# Swapping residues in a nanobody against an ArpU family regulator

The target is a phage transcriptional regulator of the ArpU family, from Ligilactobacillus equi. The site is mostly helical and brings together two stretches that lie far apart in the sequence.

Target sequence: MIFDEVDQKKTADKVDTFFKKDYERLKVMASVSIGSSSYGERVSESKLNGQEERYTRKAWASQIVEAVQTAINSCDERCKNLLELRYLKNYAVWQVAQNIGYSDSMYHQLRRKACNQFADAFEVVAEPLLGDDSDLHVYK

Starting nanobody (VHH): QVQLVESGGGLVQPGGRLRLSCAASGFTGDILLWQWYRQSPGTERELVAAIMLFGSRTDYGDSVKGRFTISRDNAKTTVYLEMNSLKPEDTATYYCSALQRAELYWGRGTQVTVSS

Predicted starting complex, target first:
Amino acid sequence: MIFDEVDQKKTADKVDTFFKKDYERLKVMASVSIGSSSYGERVSESKLNGQEERYTRKAWASQIVEAVQTAINSCDERCKNLLELRYLKNYAVWQVAQNIGYSDSMYHQLRRKACNQFADAFEVVAEPLLGDDSDLHVYK
Amino acid sequence: QVQLVESGGGLVQPGGRLRLSCAASGFTGDILLWQWYRQSPGTERELVAAIMLFGSRTDYGDSVKGRFTISRDNAKTTVYLEMNSLKPEDTATYYCSALQRAELYWGRGTQVTVSS
Repeated sequence: MIFDEVDQKKTADKVDTFFKKDYERLKVMASVSIGSSSYGERVSESKLNGQEERYTRKAWASQIVEAVQTAINSCDERCKNLLELRYLKNYAVWQVAQNIGYSDSMYHQLRRKACNQFADAFEVVAEPLLGDDSDLHVYK
Repeated sequence: QVQLVESGGGLVQPGGRLRLSCAASGFTGDILLWQWYRQSPGTERELVAAIMLFGSRTDYGDSVKGRFTISRDNAKTTVYLEMNSLKPEDTATYYCSALQRAELYWGRGTQVTVSS
């Protein structure tokens, strides 16, 4: 076997947590306006290294946000649609299920599949950015 | 040992052009972010341009947009800054920086002077 055994349910739960916590934080970091921090006001005596550090963190976060998009786009069409509605557009579970025409049981089966496809793609795409943290799988 | 070396600075007349280079040595693995900063005496260091590993996305300072272009050559582990339509206000020491994992590295700087 060329792959370790994956606990697909726990992997899907870890992916769900990643989107709800880490991804939301990364989106905020990536969207921060940088440059004229006190335009029209007195310039503070803040350290120049502090401003460079803030830009660097923003650029790092924006690359991870883009890697998330790329990983979602690598999933099959139904899985991609679920991930986009649930985690990018922030639809509630019942709204996603209604939009894709699935029962609750069918929704959760597709979510597990989608999250596992995402984990596979994200590990490859995000490895240069996150190293070992790009691996969202939970192994048996 | 990790080292960044800038080159290509010098004296140029207004409206002229220069190409800065920054070559990295001692790095293993990908450079996530290349940046150019500049600083004149008595001023704060300001971002000039940045190029990201993922998506090859670029950012530019407002005062240089349309005039400067950042690019990279991954095979040579080198970043470039093409500076066109140079103005006296562009006179500064230009610093290269590179981000690898959690470490931000800086070069020694190269002087650019735009004077008639």

Numbering runs sequentially along each chain, without an antibody scheme. At the start, the nanobody's framework meets target E52 and Y55, CDR1 lies across target Y55, T56 and A59, and CDR2 reaches target Q63 and E66. All structures and outcomes here are computer predictions, and real binding may differ.

Each round is compared with the parent sequence, meaning the best design up to that point.

## Round 1: L53->M and F54->I

Both CDR2 residues hydrogen bond to target Q63 through their backbones, and F54 also rests against target Q63, E66, A67, T70 and V125. With the two swaps, predicted affinity rises, and this becomes the parent sequence.

The backbone bonds survive. Binder M53 and L32 pick up target P128, while I54 trades target A67, T70 and V125 for L129. Better nonpolar packing around target P128 and L129 may be the reason, though neither swap can be credited alone.

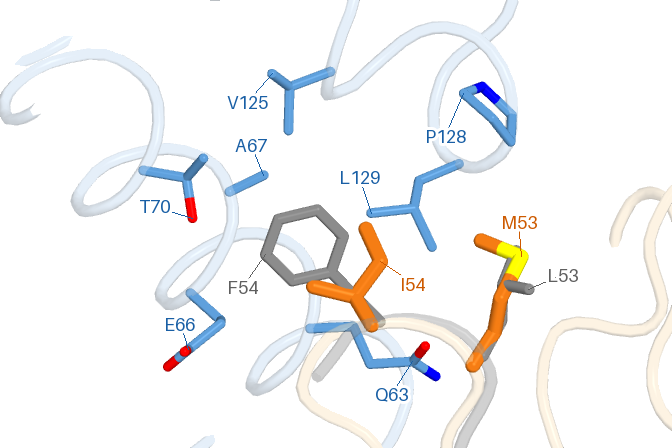
L53->M and F54->I, with old side chains in gray, new ones in orange, and target residues including Q63, E66, P128 and L129 in blue. In every panel, a dashed line is a polar contact in that particular model; some don't hold up in repeat predictions, and the text doesn't count them.

## Round 2: I54->W

Binder I54 sits against target Q63, E66 and L129. Predicted affinity falls with tryptophan here, so isoleucine stays.

W54 keeps those contacts and adds target A67, T70 and V125, and binder R57 forms a salt bridge with target E66. The contacts alone don't explain the loss, but the bulky ring may fit less comfortably.

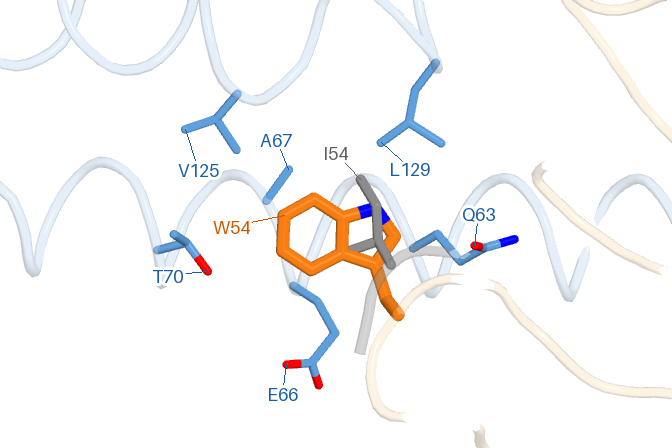
I54->W beside target Q63, E66, A67, T70, V125 and L129.

## Round 3: M52->K and E103->K

In CDR2, M52 lies on target A59 and Q63, whereas E103 in CDR3 has no consistent partner. The pair sends predicted affinity sharply down and is dropped.

K52 keeps the packing and hydrogen bonds to target S62, while binder R57 loses its bond to that serine and pairs with target E66. K103 finds no lasting contact. Partly burying a charge at position 52 is a plausible cost, but this round cannot separate the swaps.

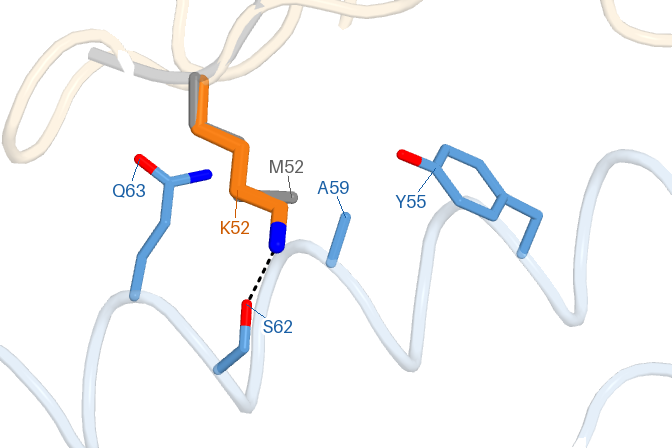
M52->K with target Y55, A59, S62 and Q63.

## Round 4: L33->V and R57->Q

L33 in CDR1 spans target Y55, T56 and A59, and R57 in CDR2 hydrogen bonds to target S62. Predicted affinity falls a long way, leaving the parent sequence in place.

V33 reaches only target A59, and Q57 bonds to target E66 instead. Hydrogen bonds also vanish between binder L32 and target Q63, and between binder Q35 and target T56. The shorter valine may unseat CDR1, although losing the arginine could contribute.

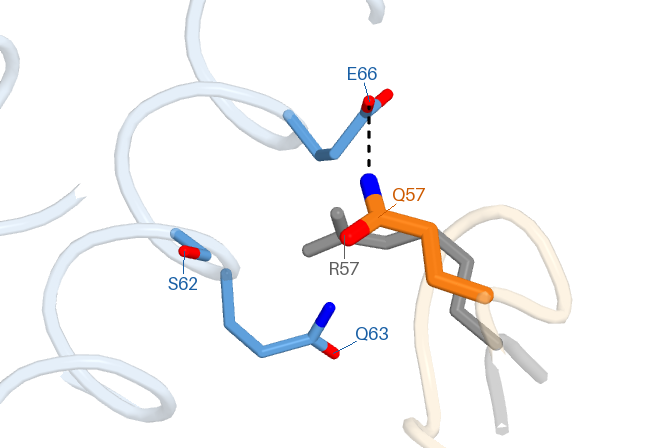
R57->Q near target S62, Q63 and E66.

## Round 5: S56->G and L104->R

S56 in CDR2 makes no regular contact with the target, and L104 in CDR3 just grazes target T56. The result is a large fall in predicted affinity, and neither swap is kept.

The variant cannot be placed reliably on the target, so its contacts are unknown. Glycine might loosen CDR2, or arginine might be a poor match for the leucine's surroundings.

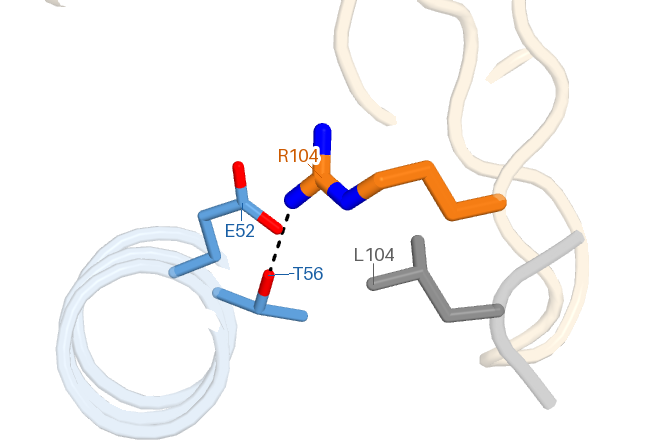
L104->R with target E52 and T56.

## Round 6: L33->T and I54->Y

Binder L33 covers target Y55, T56 and A59, while I54 meets target Q63, E66 and L129. Predicted affinity drops steeply, and both swaps are discarded.

No dependable binding arrangement emerges. Threonine is shorter and more polar than leucine, and tyrosine is bulkier than isoleucine, so either could spoil the packing.

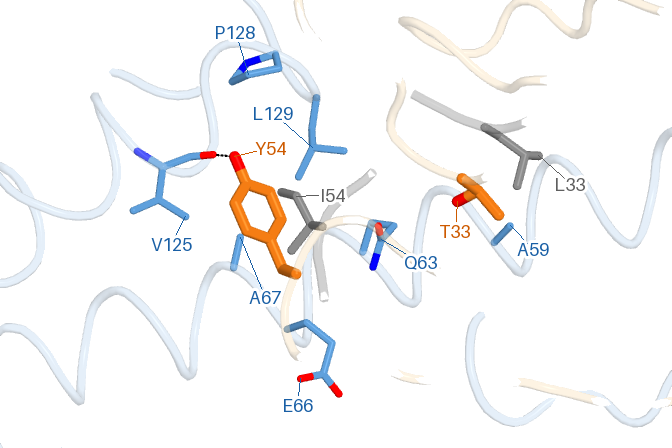
L33->T and I54->Y among target residues including A59, Q63, E66 and L129.

## Round 7: G55->N

G55 in CDR2 only brushes target E66. With asparagine, predicted affinity is essentially unchanged, and the parent sequence keeps its glycine.

N55 hydrogen bonds to target E66, and binder R57 gains a salt bridge to the same glutamate. Such bonds probably do little more than replace those the groups already made with water.

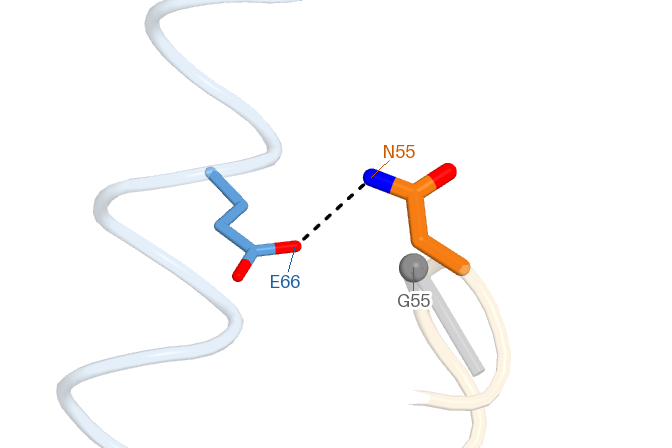
G55->N next to target E66.

## Round 8: M52->K

This time the methionine lying on target A59 and Q63 is swapped alone. Predicted affinity falls heavily, so binder M52 remains.

K52 again keeps the packing and bonds to target S62, while binder R57 loses its own bond there. This swap is enough for a loss like that of round 3. The new bond likely fails to repay the cost of drawing a charged group out of water.

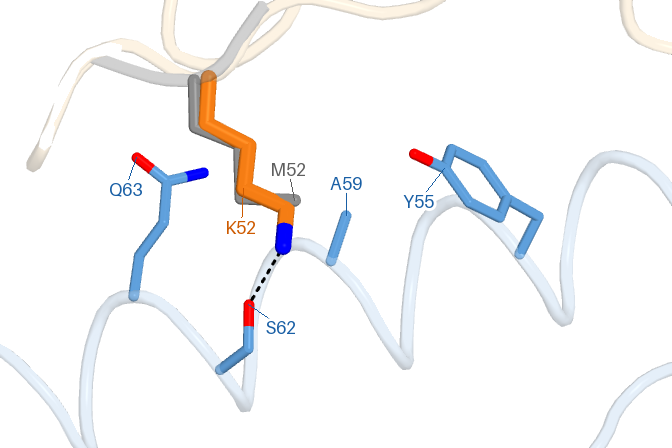
M52->K alone, beside target Y55, A59, S62 and Q63.

## Round 9: L32->I and M53->S

L32 in CDR1 touches target P128 and L129, M53 in CDR2 touches target P128, and both backbones bond to target Q63. Together the swaps lower predicted affinity and are not carried forward.

I32 preserves leucine's contacts. S53 adds a hydrogen bond to target Q63 but lets go of target P128, and binder R101 gains a salt bridge with target E127. The lost methionine packing may outweigh these polar gains, though isoleucine's branching could also matter.

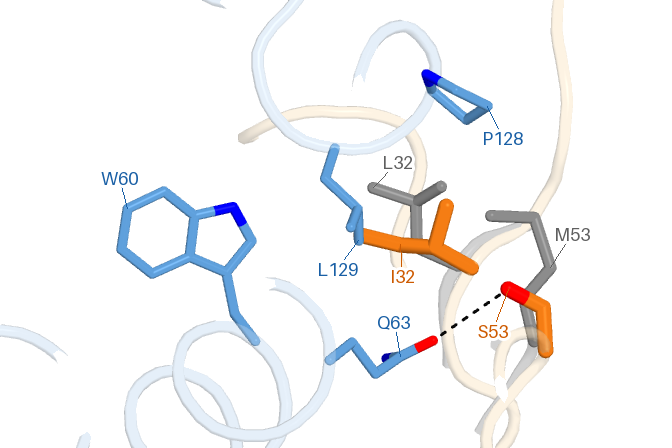
L32->I and M53->S with target W60, Q63, P128 and L129.

## Round 10: L104->R

Binder L104, in glancing contact with target T56, now changes by itself. A steep fall in predicted affinity follows, and leucine is retained.

As in round 5, the model finds no trustworthy placement, so the glycine swap is not needed for that effect. So light a contact hardly explains the loss. Perhaps the leucine helps hold CDR3 in shape.

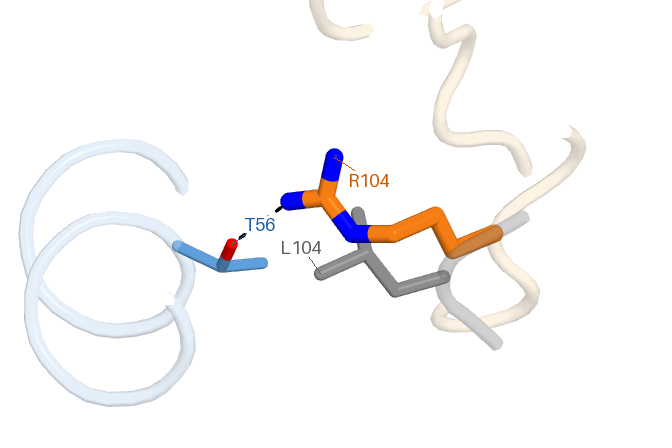
L104->R alone, near target T56.

## Round 11: I54->Y and G55->F

In CDR2, I54 rests on target Q63, E66 and L129, and G55 skims target E66. Predicted affinity is far lower with the two aromatics, so the parent sequence stands.

Y54 shifts from target E66 to P128 and hydrogen bonds to the backbone of target V125. F55 leans on target E66, and binder R57 loses its bond to target S62. Adjacent rings may crowd the loop, in keeping with the result for tryptophan at 54.

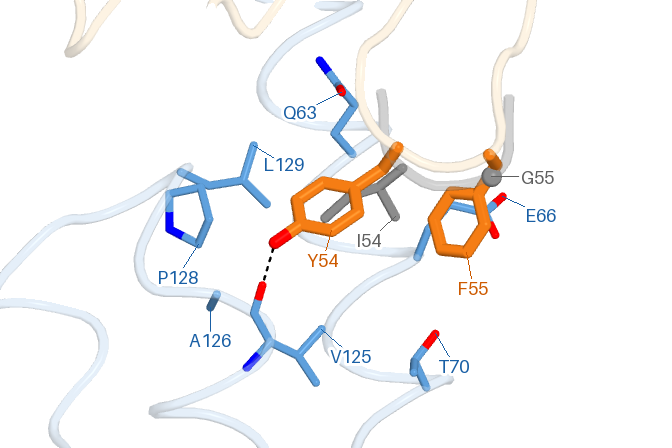
I54->Y and G55->F with target residues including Q63, E66, V125 and P128.

## Round 12: L32->F and I54->P

Binder L32 and I54 both touch target L129 and make backbone hydrogen bonds to target Q63. Predicted affinity plunges, and the pair is set aside.

The modelled complex is too uncertain to read contacts from. Proline restricts the backbone and removes its amide hydrogen, which could upset bonding to target Q63, while phenylalanine may be too large for position 32.

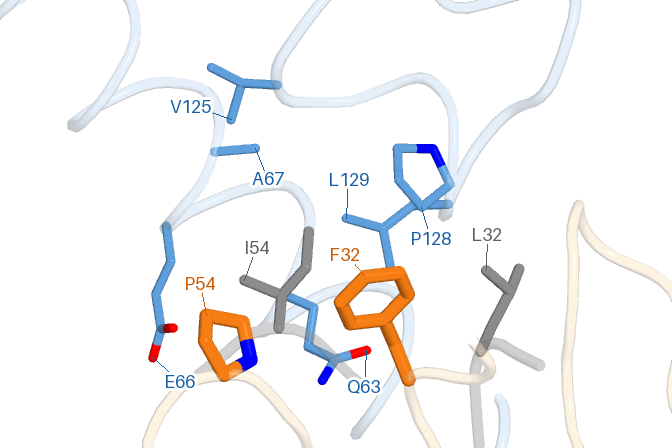
L32->F and I54->P with target residues including Q63, E66, P128 and L129.

## Round 13: L32->R

Binder L32 lies against the nonpolar side chains of target P128 and L129. With arginine, predicted affinity falls sharply, so the swap is rejected.

There is again no reliable docked structure. A long, charged side chain is presumably hard to accommodate on this hydrophobic patch.

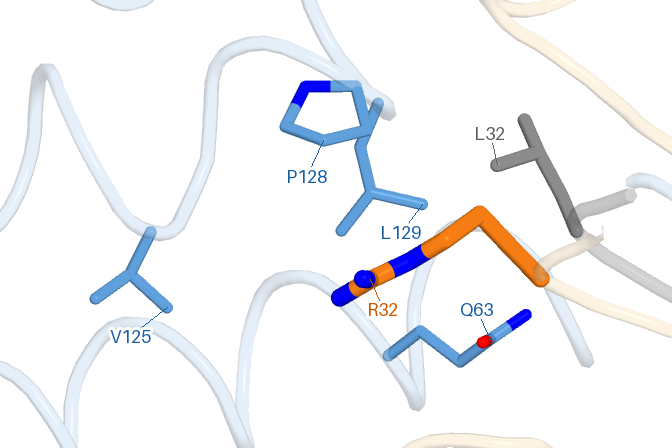
L32->R beside target Q63, V125, P128 and L129.

## Round 14: L32->W and A50->T

Binder L32 contacts target P128 and L129, and A50 in CDR2 sits against target Y55. The fall in predicted affinity is large, and the parent sequence is unchanged.

The prediction does not settle on a convincing placement. Both swaps add bulk where the surfaces already meet, so crowding at either position is possible.

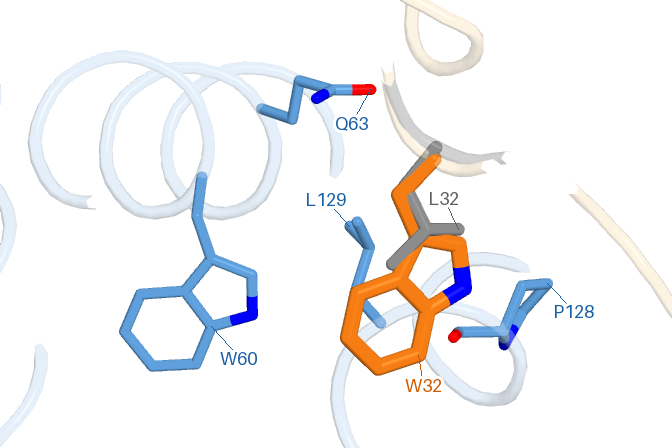
L32->W, with the variant overlaid on the earlier design's pose, near target W60, Q63, P128 and L129.

## Round 15: L32->A

The same CDR1 leucine touches target P128 and L129 and bonds to target Q63 through its backbone. With alanine, predicted affinity rises, and the variant becomes the parent sequence.

A32 keeps all those contacts. Binder D30 now reaches target P128, binder L99 meets target W60, and binder I54 moves from target L129 to A67. A smaller side chain seems to let the surfaces settle closer, which would also fit the losses in variants carrying phenylalanine, arginine or tryptophan here.

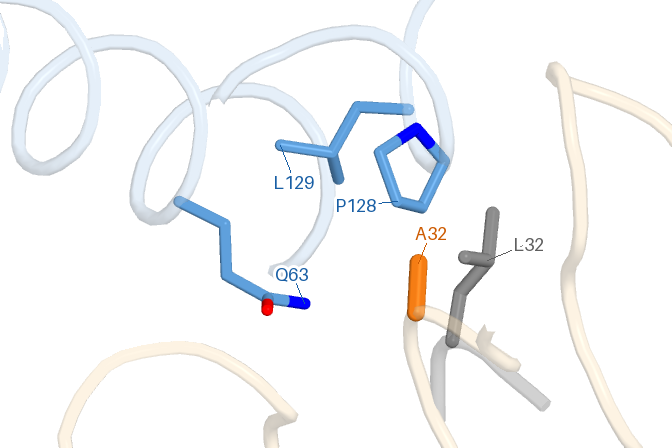
L32->A beside target Q63, P128 and L129.

## Round 16: D59->Y and Q100->F

D59 in CDR2 lies against target Y55 and hydrogen bonds to it, while Q100 in CDR3 scarcely reaches target P128. Predicted affinity falls greatly, and neither swap is adopted.

Y59 still touches target Y55 but loses the hydrogen bond, and F100 adds no real packing. Binder A32, R101 and A102 lose contacts with target P128, E127 and L129, respectively. One or both rings may push the nanobody away from that stretch.

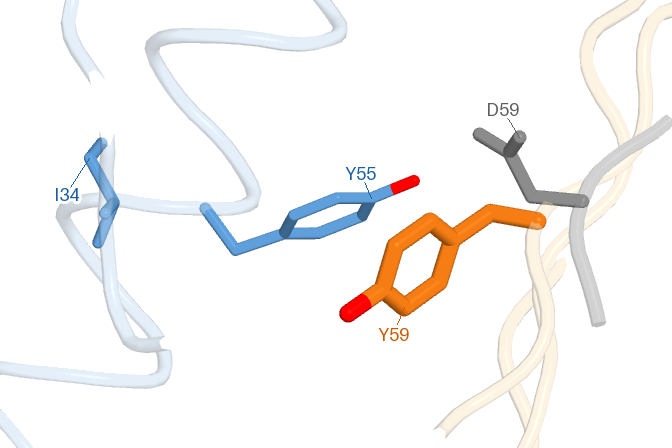
D59->Y with target I34 and Y55.

## The final design: L32->A, L53->M and F54->I

The best design is the one from round 15, which includes the swaps from round 1. Its predicted affinity is far above that of the start, and its interface is modelled with confidence.

Final sequence: QVQLVESGGGLVQPGGRLRLSCAASGFTGDIALWQWYRQSPGTERELVAAIMMIGSRTDYGDSVKGRFTISRDNAKTTVYLEMNSLKPEDTATYYCSALQRAELYWGRGTQVTVSS

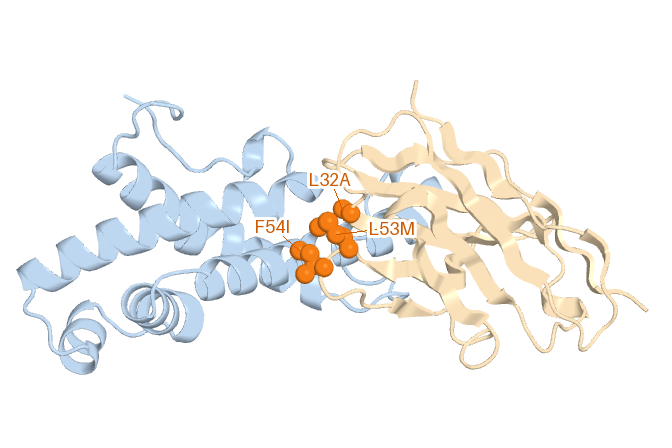
The whole final complex, with the target in pale blue, the binder in pale orange, and side chains that differ from the start as orange spheres.

## What this target wants from a binder

The predictions favor a binder that holds target Q63 through the backbones of positions 32, 53 and 54, with nonpolar side chains of the right size. That means a small alanine at 32 against target P128 and L129, methionine at 53 reaching target P128, and isoleucine in preference to an aromatic at 54.

Around target Y55, T56 and A59, the favored design keeps hydrophobic binder L33 and M52 and a small A50. Binder Q35, R57 and D59 supply hydrogen bonds to target T56, S62 and Y55, respectively, and framework Y37 and W106 meet target E52. In CDR3, L99 covers target T56 and W60, the backbones of R101 and A102 bond to target P128 and L129, and 104 is best left as leucine.

The predictions argue against positive charge at binder 32, 52 and 104, and against extra bulk at 32 and 54. New hydrogen bonds to target S62 or E66 bring no predicted gain in these rounds, so close nonpolar fit around the existing backbone bonds looks like the better investment.